The target is a peptidase M41 domain-containing protein.

Target sequence: MIDFTEEQIAARELRNTAYHEAGHKMLYERFGGAGDAVVWKNESGNSDESAWLGQFRPRTCPDVMRTIALNHGFAVPELPANWRMLVGMAGLLAEEILSGETNDTGAMADSLFLKISFGEASASDLALMGVTDIESCGLSYHVVDEVVRMLREG

Starting binder sequence: SPKFDPETVSAQFIRDLLAHMGIDVTNPEVMRAALEAGRAHLADNATVRDDGTFVISYLALFRLFDVIADAVERERRRLA

Predicted complex (target, then binder):
């Protein structure tokens, strides 16, 4: 059993939080949006909480950006119907890539599904993914594979 | 075959993009710098279909915003 110092744990939590928000940012930008990945120190003093908190803060909406361009005579491809789901997955999947525990996207998908099932995904990420019932949500191994590919390309 | 003409890019298009991001440009010199930067970006990244329709990708549209916002910031600093 390996013991980690509080500094080592906090550093790991910072990297994990930063990767999570960067994952959202990377996918959002691929769909023409702009936003900021923000991390800050958790000042709660609660040792049961992560030492670091994060948020992805959209500055634009891809749909609105596209509409502005269309209104001024530019053709812009339609967004994929599930683009919000892809952005929503990207935080936890970026964490899976960072962990290095596996390169198998099937295993990453299993991990994502378990985290959703056990309430470990944030409410905002769940809302982006459109998850209201885990058994009826649109999650699939194929979709996860595509998000992982996009994250690794970035 | 037709080529993209940067002069077809209106100041209002650039203003609409900046306003969506909360950037309000009232200084004419700043607006001119933003317009010039936007036109240069689109000259390199927009294409024209055979029917005359201008086409831009999602990524190029995202980068257009960065280009015009950077031009606004630089010109404001130069004029300060």
């Amino acid at each position: 059993m390996i013991d980690f110092t509080e500094e080592q744990i906090a550093a790991r939590e910072l990297r994990n939080t930063a990767y999570h928000e960067a994952g959202h940012k990377m996918l959002y930008e691929r769909f023409g949006g702009a936003g900021d990945a923000v991390v800050w120190k958790n000042e709660s003093g609660n040792s049961d909480e992560s030492a670091w908190l994060g948020q992805f803060r959209p500055r634009t909406c891809p749909d609105v950006m596209r509409t502005i361009a269309l209104n001024h005579g530019f053709a812009v491809p339609e967004l994929p119907a599930n683009w919000r789901m892809l952005v929503g997955m990207a935080g936890l999947l970026a964490e899976e890539i960072l962990s290095g525990e596996t390169n198998d996207t099937g295993a990453m998908a299993d991990s994502l599904f378990l985290k959703i099932s056990f309430g470990e995904a944030s409410a905002s990420d769940l809302a982006l993914m459109g998850v209201t019932d885990i058994e009826s949500c649109g999650l699939s191994y194929h979709v996860v594979d595509e998000v992982v590919r996009m994250l690794r390309e970035g | 075959s037709p080529k993209f003409d940067p002069e077809t890019v209106s100041a209002q298009f650039i203003r609409d993009l900046l306003a969506h991001m909360g950037i309000d440009v009232t200084n004419p010199e700043v607006m001119r710098a933003a317009l010039e930067a936007g036109r240069a970006h689109l000259a390199d990244n927009a294409t024209v279909r055979d029917d005359g329709t201008f086409v831009i990708s999602y990524l190029a549209l995202f980068r257009l915003f960065d280009v015009i916002a950077d031009a606004v910031e630089r010109e404001r600093r130069r004029l300060a």

All structures and mutation effects described here are computed predictions, not measurements.

The first mutant, Phe13Met, alters the binder's first helix. The starting design cannot be placed reliably on the target, so the original contacts are unknown. Predicted binding is weaker. The mutant has no reliable placement either, leaving the loss unexplained.

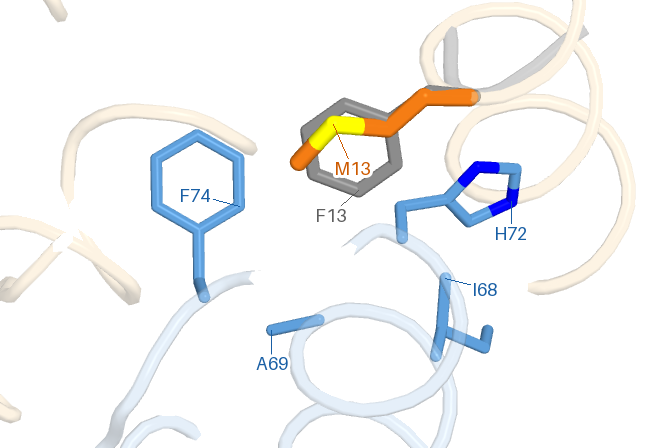
Phe13Met, with the old side chain in gray, the new in orange, and target residues Ile68, Ala69, His72 and Phe74 in blue. In every panel, a dashed line is a polar contact in that particular model; the text goes by what most predictions agree on, which may be fewer bonds.

His20Leu replaces a polar ring in the same helix, its partners also unknown, with a hydrophobic side chain. This mutant is predicted to bind worse. Histidine's ability to hydrogen bond may matter, but no dependable pose confirms it.

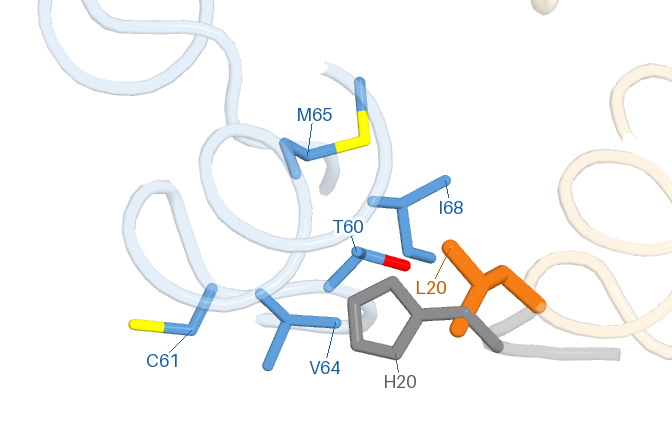
His20Leu beside target residues Thr60, Cys61, Val64, Met65 and Ile68.

Phe62Glu exchanges an aromatic ring in the third helix for a negative charge. Predicted binding weakens, and the complex remains too uncertain to say why.

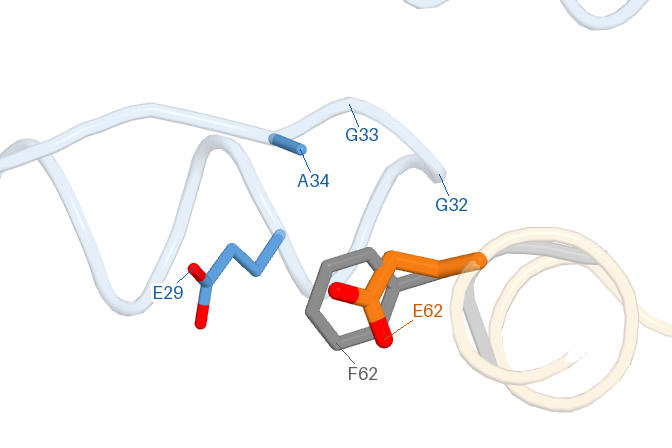
Phe62Glu with target residues Glu29, Gly32, Gly33 and Ala34.

Next door, Leu61Lys puts a positive charge at a hydrophobic position. It is predicted to bind worse. The position may need a nonpolar side chain, though neither version offers trustworthy contacts.

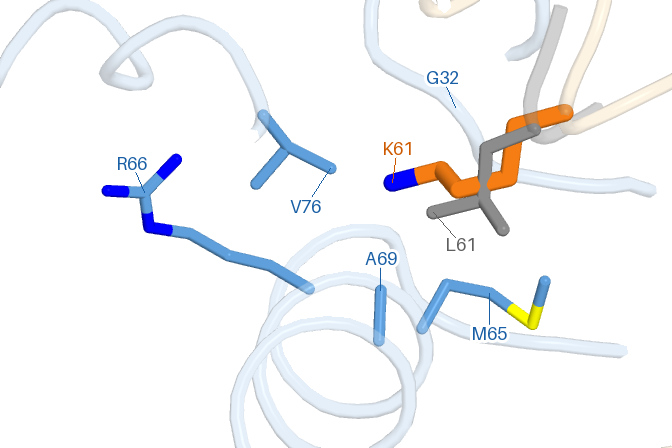
Leu61Lys with target residues Met65, Arg66, Ala69 and Val76.

Phe4Val shrinks a hydrophobic residue in the binder's N-terminal loop. Predicted binding is about the same, the pose is still unresolved, and the starting design is kept.

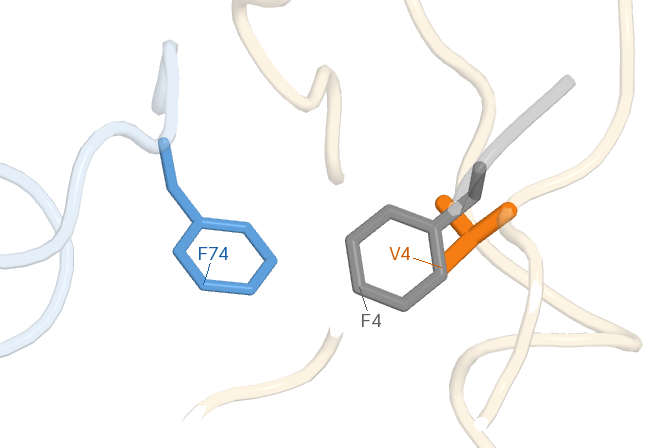
Phe4Val beside target Phe74.

Phe54Pro replaces a ring of unknown contacts in the binder's second strand. Predicted binding is far stronger, making this the best design so far. A definite pose appears, in which Pro54 rests against target Gly73 and Phe74 and forms a backbone-to-backbone hydrogen bond with target Ala75. Proline restricts backbone rotation and may hold the strand in a shape that suits this target loop. The following mutants carry Pro54.

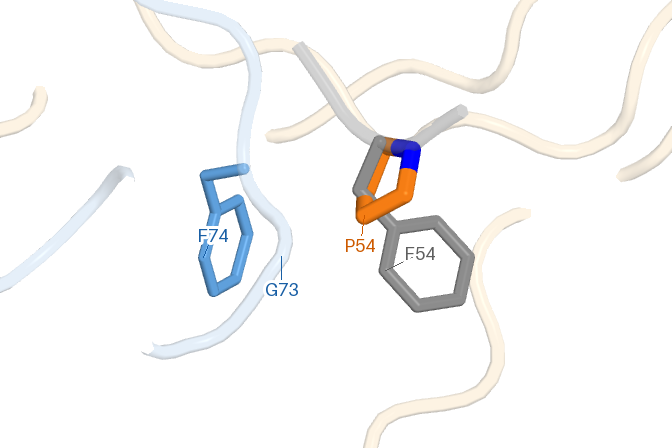
Phe54Pro with target Gly73 and Phe74.

Leu42Lys changes a second-helix residue that touches target Phe74. Predicted binding hardly moves, and leucine stays. The lysine finds no lasting partner, while binder Thr8 meets target Phe74, binder Met21 meets target Arg59, and binder Phe65 leaves target Thr60. These gains and losses may cancel.

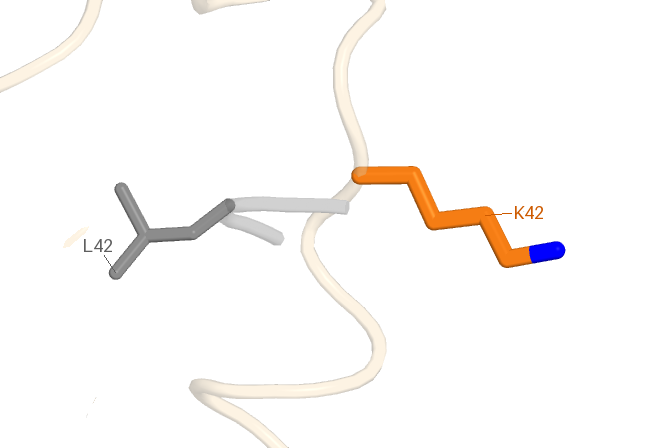
Leu42Lys, with the earlier binder superimposed on the mutant's pose.

Phe13Gln puts a polar amide in place of a ring now seen lying against target Ile68, Ala69, His72 and Phe74. The mutant is predicted to bind far worse. It can no longer be placed with confidence, suggesting that covering this largely nonpolar patch helps anchor the binder.

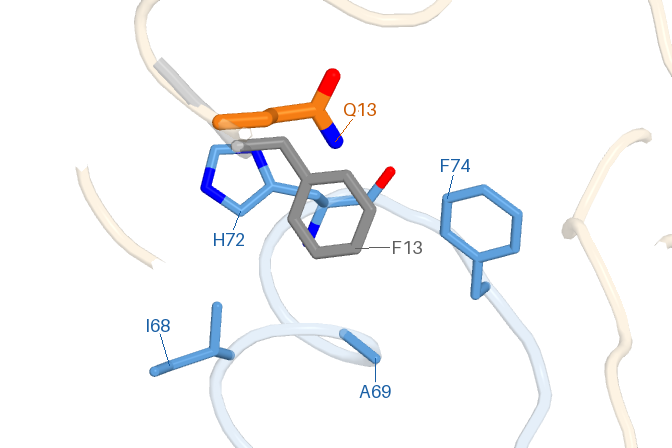
Phe13Gln laid onto the earlier pose, with target Ile68, Ala69, His72 and Phe74.

Phe13Leu offers that same patch a smaller hydrophobic side chain. Predicted binding is essentially unchanged, and Phe13 is retained. Leucine keeps only the contact with target His72, so a branched nonpolar residue apparently suffices. The more flexible methionine fell short, although it was tried without Pro54.

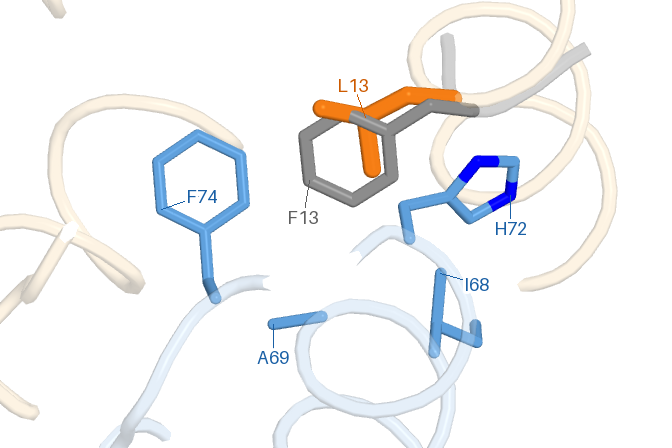
Phe13Leu facing target Ile68, Ala69, His72 and Phe74.

Leu61Ile moves the branch point of a side chain that sits against target Met65 and Ala69. It is predicted to bind about equally well and is not adopted. Isoleucine touches target Met65 and Val76, while binder Tyr58 gains a hydrogen bond to the backbone of target Glu78 and binder Leu42 loses target Phe74. Either isomer seems to suit this hydrophobic surface.

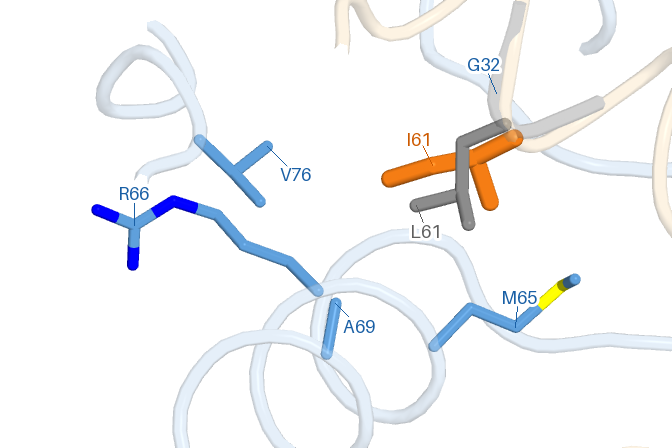
Leu61Ile among target residues Met65, Ala69 and Val76.

Leu59Glu adds a charge where the third helix only grazes target Glu29 and Arg30. Predicted binding stays level, so leucine remains. The glutamate makes no persistent contact, though binder Asp66 gains a salt bridge with target Arg59 and binder Tyr58 bonds to the backbone of target Glu78. Such a peripheral position probably has little to lose.

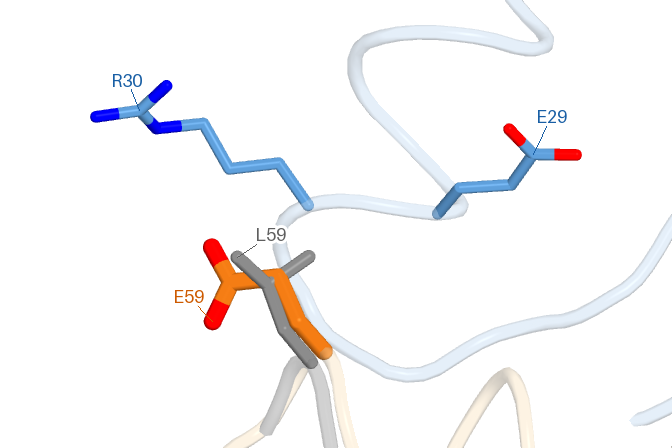
Leu59Glu near target Glu29 and Arg30.

Phe4Gly removes the side chain through which the N-terminal loop leans on target Phe74. Predicted binding is weaker. Glycine does not engage the target, and binder Phe65 slips off target Ala34. Lost aromatic packing and a floppier loop could both contribute.

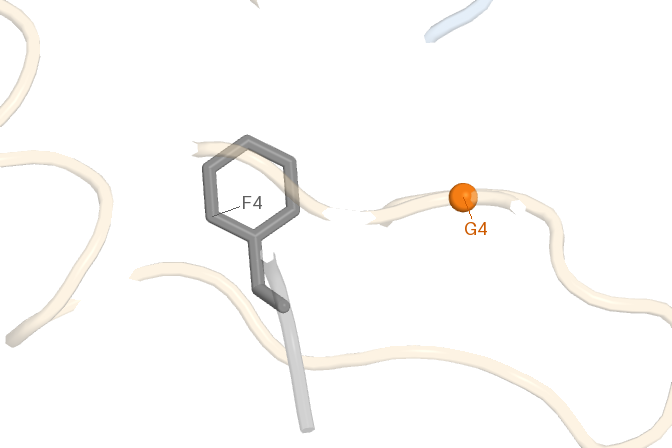
Phe4Gly, with the earlier binder overlaid on the new pose.

Phe4Gln instead swaps the ring touching target Phe74 for a sizeable polar side chain. It too is predicted to bind worse. Glutamine holds no stable contact, binder His20 shifts its hydrogen bond from the backbone of target Cys61 to target Thr60, and binder Phe65 loses that threonine. Since valine was neutral, albeit in the starting design, nonpolar character may matter more here than size.

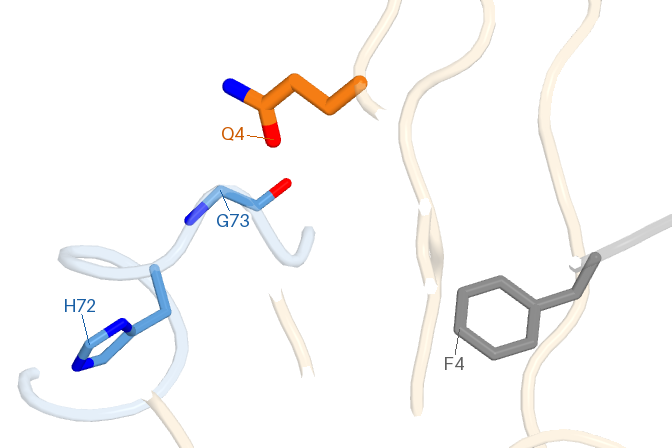
Phe4Gln near target His72 and Gly73, with the earlier binder overlaid on the new pose.

Phe13Asp substitutes a short, acidic side chain for the ring covering target Ile68, Ala69, His72 and Phe74. Predicted binding is far weaker. As with glutamine, no reliable pose survives, probably because burying a polar group strips away its water without supplying replacement partners.

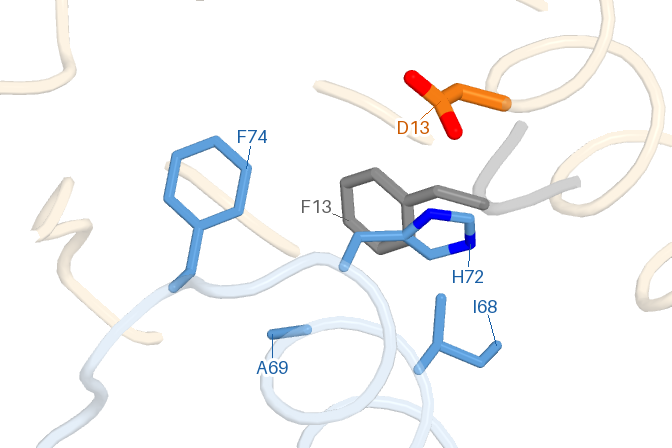
Phe13Asp with target Ile68, Ala69, His72 and Phe74.

Pro54Asp changes the strand residue that contacts target Gly73 and Phe74 and bonds to target Ala75. The mutant is predicted to bind worse. Aspartate preserves the backbone bond and the Phe74 contact but loses Gly73, while binder Leu42 and Phe65 part from target Phe74 and Ala34, respectively. Proline's advantage therefore seems to include rigidity or nonpolar packing beyond that hydrogen bond.

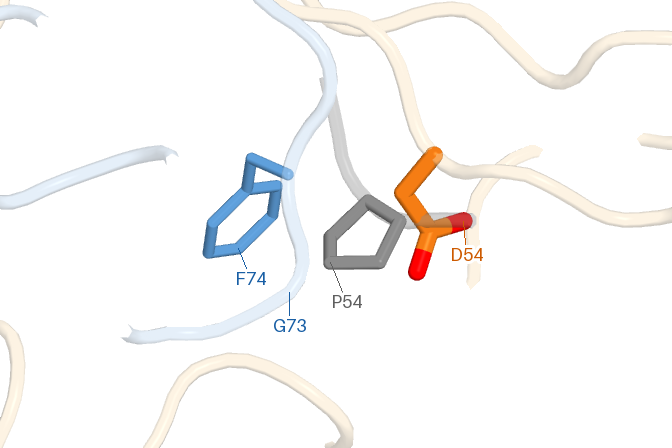
Pro54Asp beside target Gly73 and Phe74.

Tyr58Ala trims a third-helix residue that touches target Arg30, Phe31, Gly32, Arg66 and Val76 through Leu79, and hydrogen bonds to the target backbone at Pro77 and Leu79. Predicted binding is stronger, and Phe54Pro + Tyr58Ala becomes the best design so far. Alanine touches only target Phe31, while binder Leu59 settles against target Arg30 and binder Phe65 leaves target Thr60. The contacts alone do not explain the gain, but a small residue may let the helix seat more comfortably. A residue with many neighbors does not necessarily fit well.

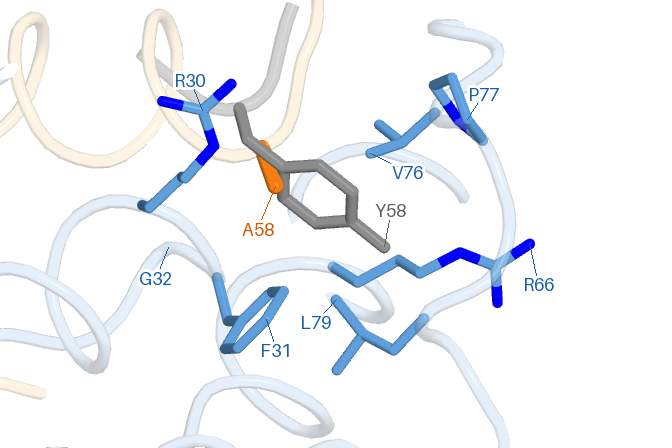
Tyr58Ala with target Arg30, Phe31, Arg66, Val76, Pro77 and Leu79.

On this new background, Leu61Ser places a small hydroxyl side chain where leucine meets target Met65 and Ala69. It is predicted to bind worse. Serine touches target Gly32 and Met65, and among other shifts, binder Leu42 and Leu59 lose their target contacts. Taken with lysine and isoleucine, this points to a need for hydrophobic bulk.

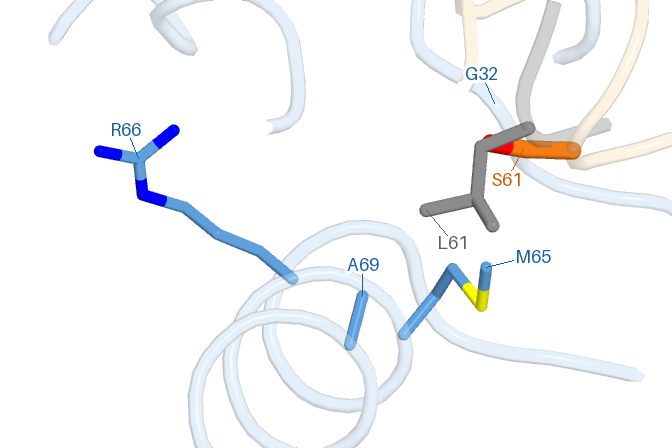
Leu61Ser with target Gly32, Met65, Arg66 and Ala69.

Ala58Arg puts a long, positive side chain where alanine touches only target Phe31. Predicted binding weakens, so alanine stays. Arginine reaches target Phe31, Arg66, Val76 and Leu79, bonds to the target backbone at Pro62 and Pro77, and forms a salt bridge with target Asp63. However, its charge lies close to that of target Arg66, and binder Leu17, Met21 and Leu59 all lose contacts. Repulsion and crowding plausibly outweigh the additions.

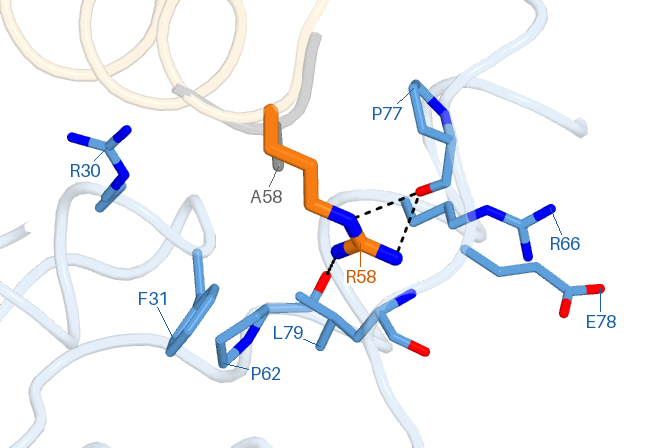
Ala58Arg with target Phe31, Pro62, Arg66, Pro77 and Leu79.

Phe62Ser replaces the ring lying across target Glu29, Gly32, Gly33 and Ala34 with a small polar group. This mutant is predicted to bind better and is kept. Serine still touches target Glu29 and Gly32 and adds a hydrogen bond to the backbone of target Gly33. Binder Leu59, Leu61 and Phe65 gain contacts with target Glu29, Val76 and Thr60, respectively, while binder Met21 and Val55 lose theirs with target Thr60 and Ala75. Glycines leave the backbone accessible, which likely suits a short hydrogen-bonding residue, whereas the earlier glutamate may have been repelled by target Glu29.

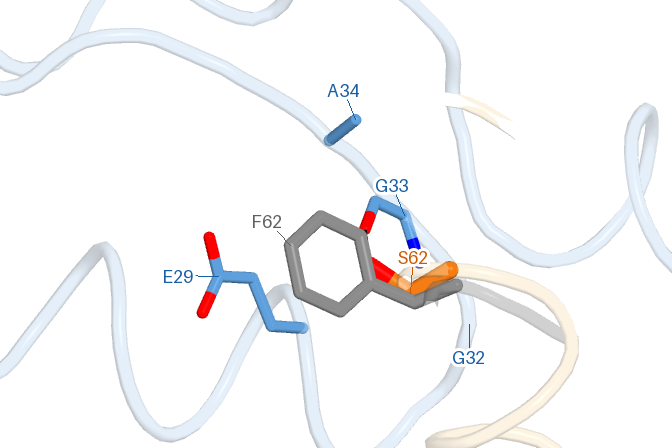
Phe62Ser with target Glu29, Gly32, Gly33 and Ala34.

The best design overall is Phe54Pro + Tyr58Ala + Phe62Ser, which has a confidently modelled interface and is predicted to bind far better than the start.

Final binder sequence: SPKFDPETVSAQFIRDLLAHMGIDVTNPEVMRAALEAGRAHLADNATVRDDGTPVISALALSRLFDVIADAVERERRRLA

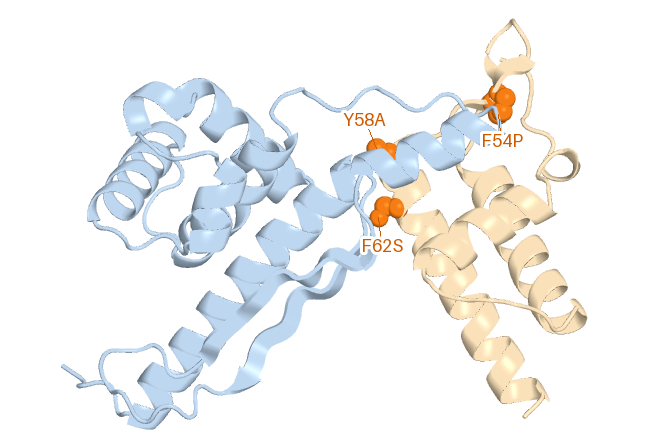
The final complex, with the target in pale blue, the binder in pale orange, and side chains that differ from the start as orange spheres.

Against this target, the predictions favor hydrophobic cover for its Met65, Ile68, Ala69 and Phe74. On the binder, that means phenylalanine or leucine at 13, leucine or isoleucine at 61 and a nonpolar residue at 4, with Leu17 and Phe65 packing alongside. They also favor proline at binder position 54, which, like Ile56, pairs its backbone with target Ala75. Around this core, binder Asp16 and His20 hydrogen bond to target His72 and Thr60, and binder Arg63 and Asp66 form salt bridges with target Glu29 and Arg59.

Where the third helix meets the target's Phe31 to Gly33 stretch, small residues fare best: alanine at 58 and serine at 62. Binder positions 42 and 59 tolerate the charges tried. The predictions disfavor polar residues at 13 and 61, glycine or glutamine at 4, phenylalanine or aspartate at 54, leucine at 20, and bulky or charged side chains at 58 and 62.